# A helical minibinder against a fungal thioredoxin-like protein

The target is a thioredoxin-like fold domain-containing protein from Agaricomycetes incertae sedis.

Target sequence: MALVPALAPLAIAGNPDSPHTLDIFLDYVCPFSAKIAFTIDKVVKPLLSNGGKYDGKVKIIIRPQVQPWHVASTLTHESALAVIRVSPESFWPYSIELFKNQSHFFDLQIANLTVTQIREKLIDLALSIYTIKFARQNGIHVSPTVLWDGLVVNEISSSWGAQEWSDFLKAKVSV

Starting binder, 63 residues: GLTKEEFRLLLKAFYDIRRFARKYKDEKEGIKELRKFFKARGYSDKLIRKVVDMFKKYVKENR

Modelled complex:
Amino acid sequence: MALVPALAPLAIAGNPDSPHTLDIFLDYVCPFSAKIAFTIDKVVKPLLSNGGKYDGKVKIIIRPQVQPWHVASTLTHESALAVIRVSPESFWPYSIELFKNQSHFFDLQIANLTVTQIREKLIDLALSIYTIKFARQNGIHVSPTVLWDGLVVNEISSSWGAQEWSDFLKAKVSV
Amino acid sequence: GLTKEEFRLLLKAFYDIRRFARKYKDEKEGIKELRKFFKARGYSDKLIRKVVDMFKKYVKENR
């Protein structure tokens, strides 16, 4: 069953024609929502696309919620709507980044901030995933990946120490 | 694609779009005033077209 156009950005994984739907309701400042979001992103989403075990069978729709007992719940929800309107493909990457940083928006952490200041922090966070989106557009889908002058350098590995890095820089900067 | 600065400007504009949607019941008048507002703030024609598009979608979804 096809999604209505207004819901398309909320469908973060799976073929739109998939017969089964996971509707997942999350609040950006709820720690239990963060835990589920990370599991969805790391474990479930890869199963639903690119030849995964359930590709074509299940789709995921994320439904952001506002919980009135979290002061920042409305503002974080607002920020997700802004991202959807400006860059709908950034919705899920932004949501993950917001969940990773959710503790910065708990009541204690924002107690002395104005609404304008909180919105600016959320905009800055959205800008940080714009770099992450750039990485995905250039075929970056593994971690770690290193770019030298905008090109992926596949030989660079997390196992590299001082010698390997020294040799690489010597070769790249010699002129 | 959007530059990083264009992305920032459109995110900021979202909050003005909501204000305009609440202020102007007539969509055509709202669009006219929205264009005037963002032109005065130095938004490019490219960005103003996107802002108007966002406004139209917001109004349709929120009546």
């Amino acid at each position: 069953m096809a999604l209505v156009p207004a819901l398309a950005p909320l469908a973060i994984a799976g073929n739109p024609d998939s017969p089964h739907t996971l509707d997942i309701f999350l609040d950006y400042v709820c720690p239990f929502s963060a835990k589920i979001a990370f599991t969805i992103d790391k474990v479930v989403k890869p199963l639903l696309s690119n030849g995964g075990k359930y590709d074509g069978k299940v789709k995921i729709i994320i439904r952001p919620q506002v919980q009135p007992w979290h002061v920042a719940s409305t503002l974080t929800h607002e920020s997700a709507l802004a991202v959807i309107r400006v860059s709908p493909e950034s919705f899920w990457p932004y949501s993950i980044e917001l969940f990773k940083n959710q503790s910065h928006f708990f009541d204690l952490q924002i107690a002395n901030l104005t609404v304008t200041q909180i919105r600016e922090k959320l905009i800055d966070l959205a800008l940080s995933i714009y770099t992450i989106k750039f990485a995905r557009q250039n075929g970056i889908h593994v971690s770690p990946t290193v770019l030298w002058d905008g090109l992926v350098v596949n030989e660079i590995s997390s196992s590299w120490g001082a010698q390997e890095w020294s040799d690489f820089l010597k070769a790249k900067v010699s002129v | 694609g959007l530059t990083k600065e264009e992305f920032r400007l459109l995110l900021k504009a979202f909050y003005d779009i909501r204000r305009f949607a609440r202020k102007y019941k007539d969509e055509k008048e709202g669009i006219k005033e929205l264009r005037k507002f963002f032109k005065a703030r130095g938004y490019s024609d490219k960005l103003i077209r996107k802002v108007v598009d966002m406004f139209k979608k917001y109004v349709k979804e929120n009546r």

The site is mostly helical, spanning target residues E78 to S87 and R119 to F134. Its nonpolar side chains, including A82, V86, I123 and L127, lie alongside the charged E78, R85, R119, E120 and D124. The binder meets it with helix 1, the preceding loop, and M54 and E61 of helix 3.

All structures and effects described here are computed predictions, and real binding may differ. Each variant is compared with the template, the best design up to that point. Mutations always refer to the binder.

## The nonpolar face of helix 1

Variant 1, K4→G/F7→Q/L10→R/F14→Y, is strongly disfavored by the calculation and has no reliable docked position. In the template, F7 lies among target V86, S87, A126, L127 and Y130, while K4 rests on L127, L10 on V86, and F14 on L81, A82 and R85. Putting polar groups at 7 and 10 plausibly spoils a nonpolar contact surface, although the mutations cannot be judged separately.

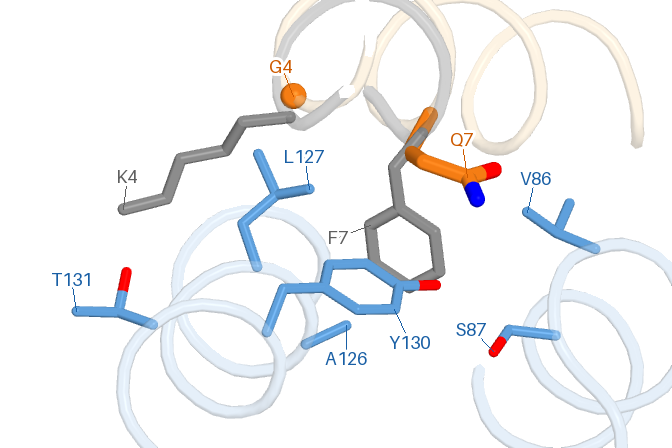
F7→Q and K4→G near target V86, L127 and Y130, with old side chains in gray, new ones in orange and target residues in blue. Throughout, dashed lines are the polar contacts of just the one model drawn; the text follows the consensus of the predictions, so the two can differ.

Variant 2, G1→R/L11→N, ranks lower. R1 gains a contact with target F134, but N11 keeps only V86 and I123, losing the leucine's contacts with A82 and V83. An amide probably pays a price for shedding water in such nonpolar surroundings.

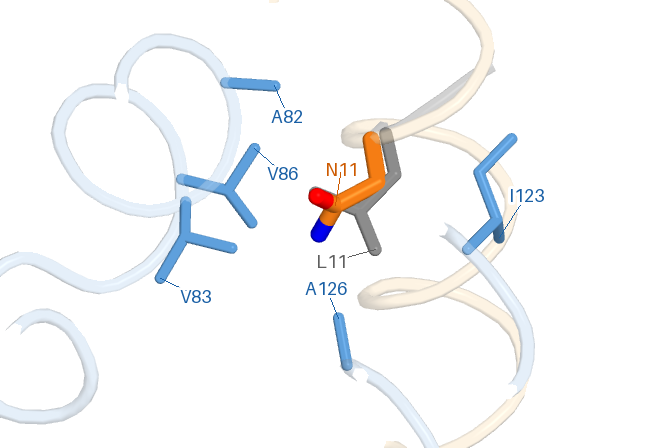
L11→N beside target A82, V83, V86 and I123.

With F7→L/Y15→N, variant 3 is predicted to bind much worse, and its placement is uncertain. Leucine remains hydrophobic but lacks the flat ring of F7, and asparagine is far shorter than Y15, which lies against target E78 and R119. Either loss could be responsible.

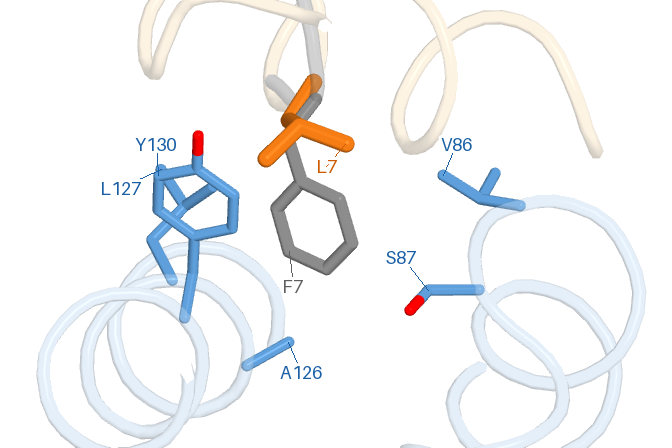
F7→L among target V86, S87, A126, L127 and Y130.

## The charged rim and neighboring aromatics

The calculation disfavors variant 4, T3→V/K4→E/R18→D/E61→N. Position 3 still only grazes target Y130, and E4 trades L127 for a hydrogen bond and packing with T131. The salt bridges from R18 to target E78 and from E61 to R85 disappear, as does the contact of binder M54 with V86. These losses, and a new acid near E78, may outweigh the hydrogen bond.

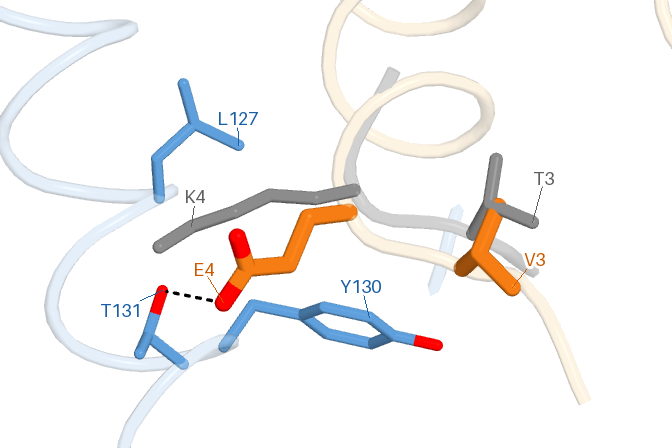
K4→E and T3→V near target L127, Y130 and T131.

Variant 5, F7→L/F14→W/R18→K/R19→Y, ranks far lower, with no dependable binding geometry. Lysine preserves the charge at 18, and R19 has no persistent target contact to lose. Suspicion therefore falls on the missing F7 ring or the bulkier tryptophan against target L81, A82 and R85.

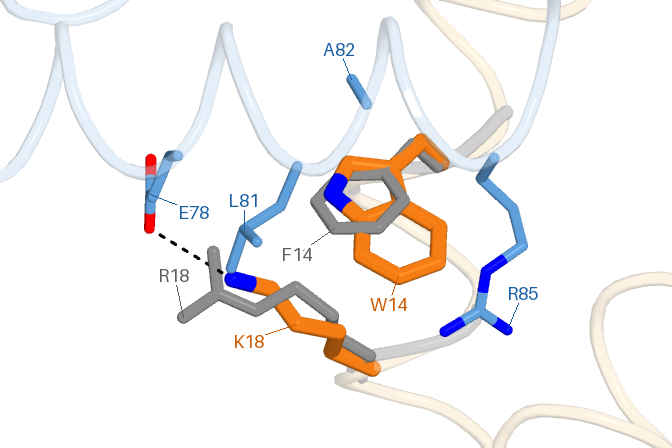
F14→W and R18→K beside target E78, L81, A82 and R85.

Variant 6, F7→N/F14→N/Y15→S/M54→P, is predicted to bind far worse and cannot be docked with confidence. The aromatics along the binding face all become small polar residues. Proline also replaces a methionine that touches target R85 and V86, and may distort helix 3.

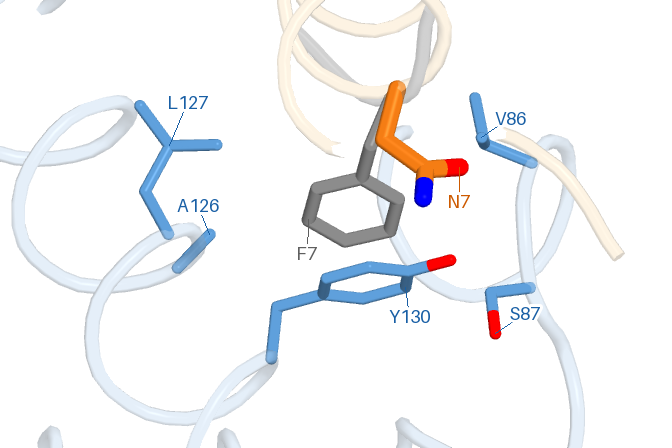
F7→N near target V86, L127 and Y130, with the variant overlaid on the template's pose.

R8→F/Y15→H, variant 7, is heavily disfavored, and the binder's position is again unresolved. Phenylalanine cannot reproduce the salt bridges of R8 with target E120 and D124. Histidine offers E78 and R119 a smaller, more polar ring than Y15 does.

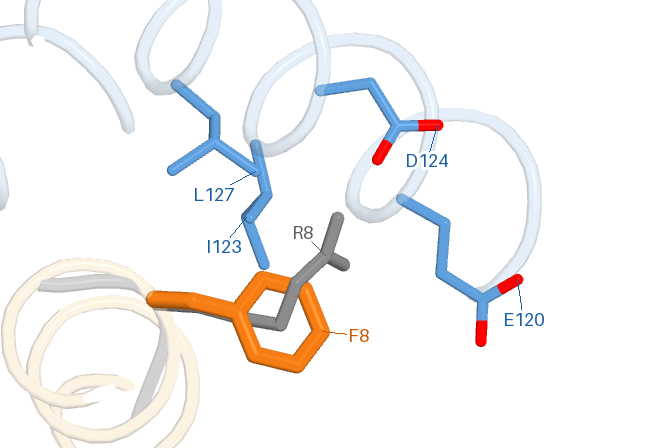
R8→F beside target E120, I123, D124 and L127.

Variant 8, K4→R/F14→L/Y58→W/E61→D, ranks below the template. R4 keeps target L127 and adds a hydrogen bond to T131, W58 brushes R85, and D61 maintains the salt bridge to R85. However, L14 no longer reaches L81, and binder M54 leaves V86. Reduced nonpolar packing is a plausible cause.

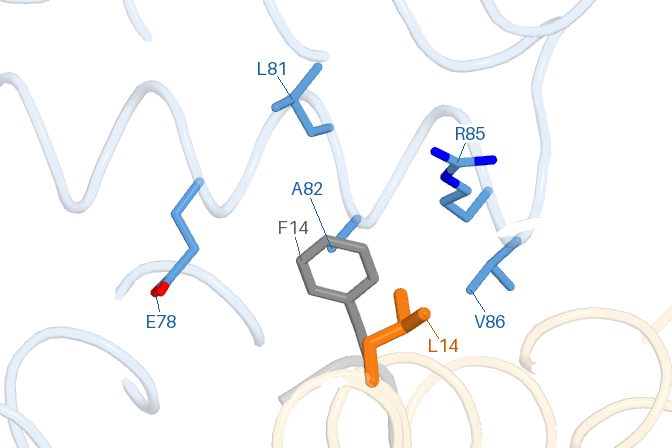
F14→L near target L81, A82, R85 and V86.

For variant 9, R8→F/R18→A, predicted binding is essentially unchanged. F8 still covers target I123 and L127, and binder K57 gains a contact with R85. The salt bridges of positions 8, 12 and 18 are lost, along with the M54 contact to V86, so those charge pairs appear dispensable here. Because R8→F is tolerated, Y15→H becomes the likelier cause of the drop in variant 7.

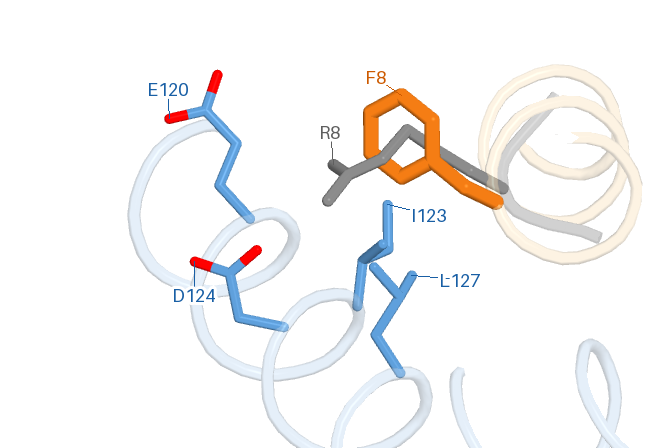
R8→F against target I123 and L127, with E120 and D124 also drawn.

## The start and middle of helix 1

Variant 10, K4→P/L11→A/F14→Y/K60→A, ranks about level with the template. P4 contacts target F134 instead of L127, and Y14 keeps the phenylalanine's partners L81, A82 and R85. A11 only skims A82, V86 and I123, where leucine packs closely. Position 60 makes no lasting target contact in either form.

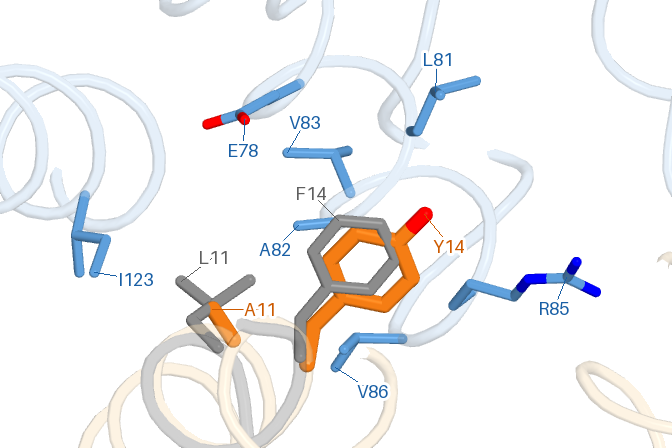
F14→Y and L11→A near target L81, A82, R85, V86 and I123.

Variant 11, K4→P/F14→Y, is favored by the calculation and becomes the template. Proline is easily accommodated in the first turn of a helix, and here it offers a nonpolar ring to target F134. Y14 retains aromatic packing on L81, A82 and R85 while adding a hydroxyl. Neither mutation can be credited alone, but comparison with variant 10 suggests that L11→A, K60→A or both cancel the benefit there.

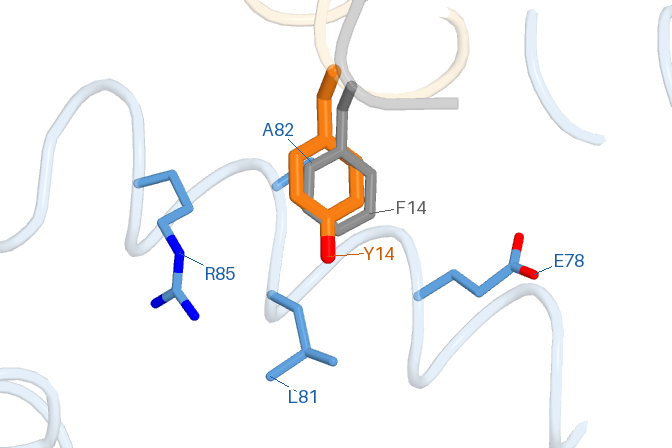
F14→Y beside target E78, L81, A82 and R85.

Variant 12, P4→A/L11→I, is predicted to bind worse than this new template. A4 touches target L127 instead of F134, and binder R8 loses its contact with L127. I11 keeps all the leucine's partners, so the contacts point toward position 4, although β-branched isoleucine is also less suited to a helix.

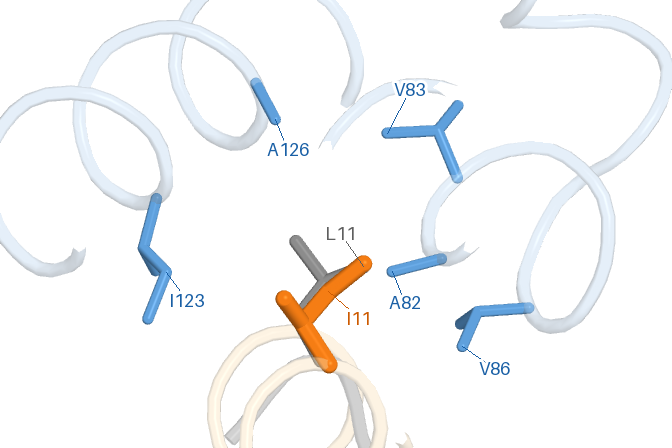
L11→I among target A82, V83, V86, I123 and A126.

Variant 13, L11→A/K12→L/R18→K/E61→D, ranks higher and is carried forward as the template. A11 contacts only target I123, while L12 exchanges a salt bridge with E120 for packing on E120 and I123. K18 pairs with E78 without the arginine's close approach to the positive R119. D61 still pairs with R85, though it no longer touches target A6, and binder P4 gains T131. Leucine at 12 may compensate for the smaller residue at 11, but the individual contributions are unresolved.

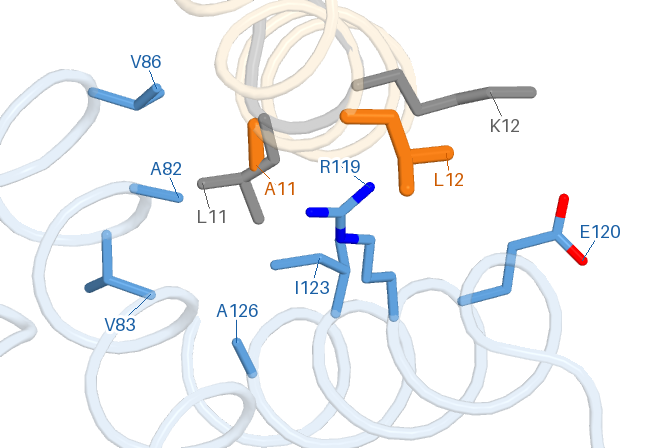
L11→A and K12→L near target A82, V86, E120 and I123.

## Helix 1 and the contact with target R85

The calculation strongly disfavors variant 14, F7→Y/R8→K/K18→N/D61→E, which has no trustworthy pose. K8 keeps the charge facing target D124, E61 restores the starting residue, and N18 gives up the charge facing E78. Since variant 9 tolerates changes at 8 and 18, the added hydroxyl at 7 is the leading suspect, perhaps fitting poorly among V86, A126, L127 and Y130.

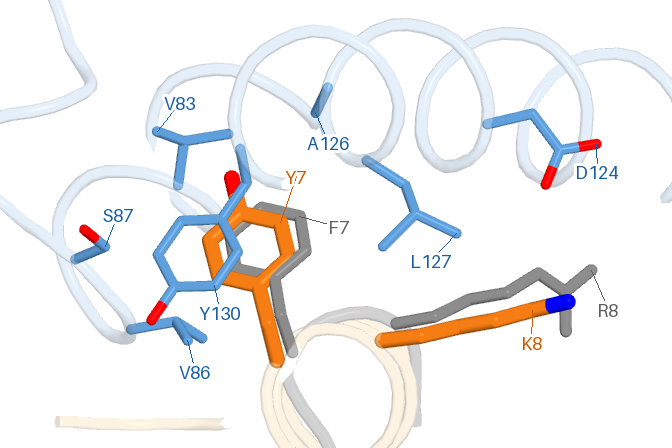
F7→Y and R8→K near target V86, D124, L127 and Y130.

Variant 15, L2→M/A11→Q/Y14→K/D61→Q, falls far below the template, with its binding mode undefined. L2 hydrogen-bonds to target Y130 through the backbone, which methionine could also do. More seriously, Q11 brings an amide toward I123, K14 replaces a ring with a positive charge beside R85, and Q61 removes the acid that pairs with R85.

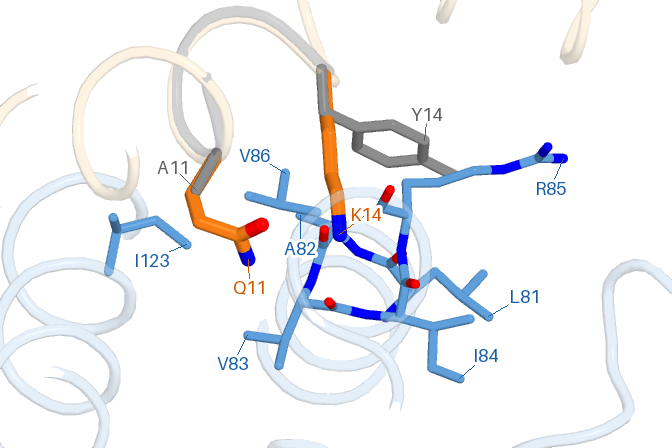
Y14→K and A11→Q near target L81, A82, R85 and I123, with the variant overlaid on the template's pose.

Predicted binding is much worse for variant 16, F7→Y/L12→M/Y14→D/Y15→N, and no convincing complex emerges. Methionine is a mild change beside target E120 and I123. The other mutations add a hydroxyl at 7 and remove the rings covering L81, A82 and R85 on one hand and E78, R119 and I123 on the other.

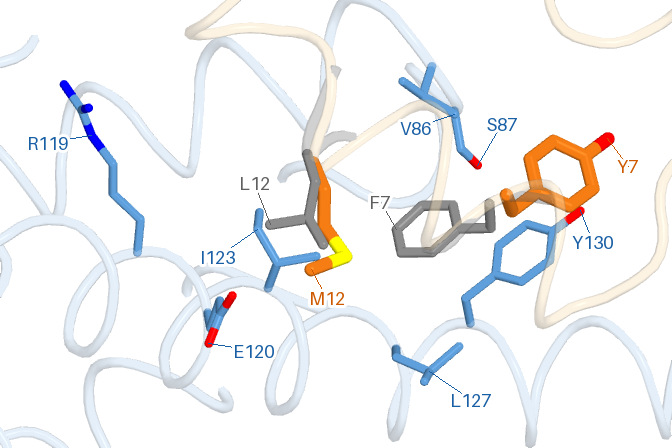
F7→Y and L12→M near target V86, E120, I123 and Y130, with the variant overlaid on the template's pose.

Variant 17, T3→A/P4→L/L10→Q/Y15→R, ranks much lower and lacks a reliable orientation on the target. T3 has only marginal contacts to lose, but P4 rests on target T131 and F134, and L10 on V86. Besides disturbing that packing, the variant puts an arginine at 15, where it could repel target R119.

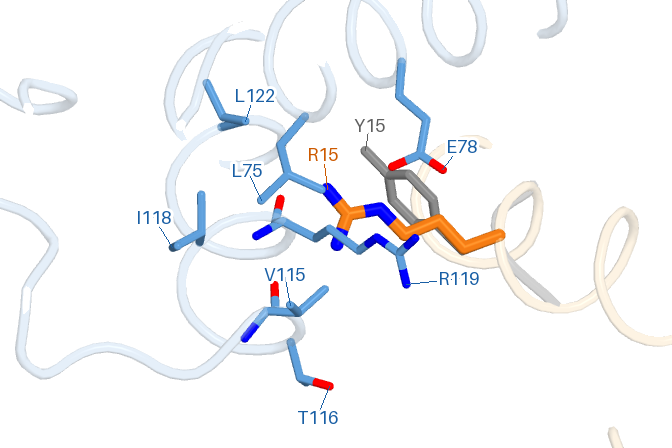
Y15→R near target E78, T116 and R119, with the variant overlaid on the template's pose.

Variant 18, Y14→I/K57→Y, is sharply disfavored. Y57 gains packing on target A6 and R85, but I14 loses L81, as leucine does in variant 8. The salt bridges of binder K18 and D61 and the M54 contact with V86 also vanish. This wider loss suggests that one or both mutations shift how the binder sits.

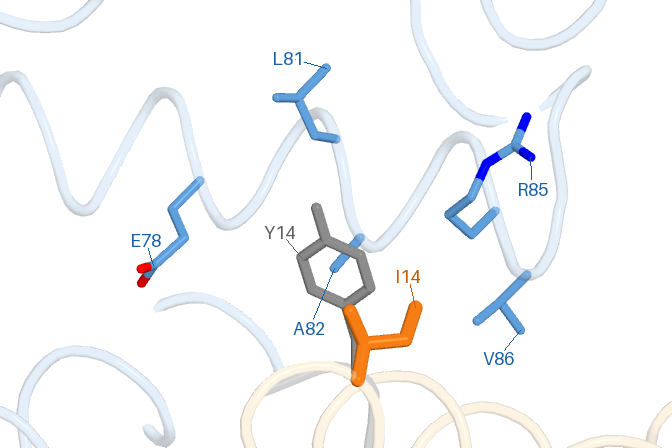
Y14→I beside target E78, L81, A82, R85 and V86.

## The complete interface

The best design is variant 13, which differs from the start by K4→P/L11→A/K12→L/F14→Y/R18→K/E61→D. It is predicted to bind far better than the starting binder, and its interface is modelled with confidence.

Final sequence: GLTPEEFRLLALAYYDIKRFARKYKDEKEGIKELRKFFKARGYSDKLIRKVVDMFKKYVKDNR

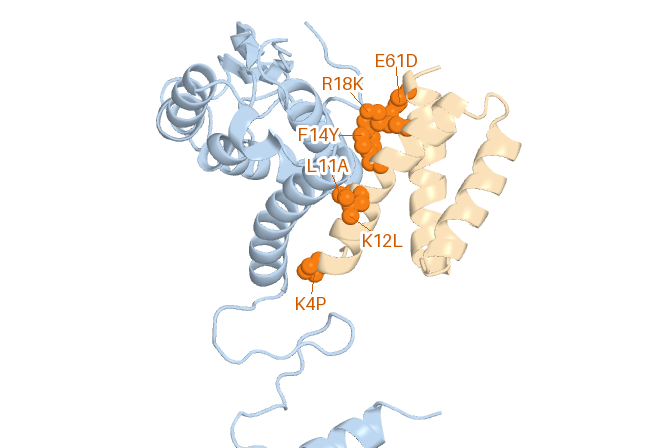
The final complex, with the target in pale blue, the binder in pale orange and side chains that differ from the start as orange spheres.

The predictions favor a helix that presents three aromatic rings: F7 among target V86, S87, A126, L127 and Y130; tyrosine or phenylalanine at 14 against L81, A82 and R85; and Y15 over E78, R119 and I123. Every variant that replaces F7 or Y15 ranks far lower, although each also carries other mutations.

Around these rings, the calculation favors nonpolar residues: P4 against target T131 and F134, L10 and M54 on V86, and A11 together with L12 on I123. At the rim, the best design pairs R8 with target D124, K18 with E78 and D61 with R85. The first two pairs appear negotiable, whereas every variant without an acid at 61 ranks lower, again alongside other changes.

The changes to avoid, on these predictions, are replacing F7 even with leucine or tyrosine, removing the tyrosine at 15, placing aliphatic or charged residues at 14, and introducing polar side chains at 10 or 11.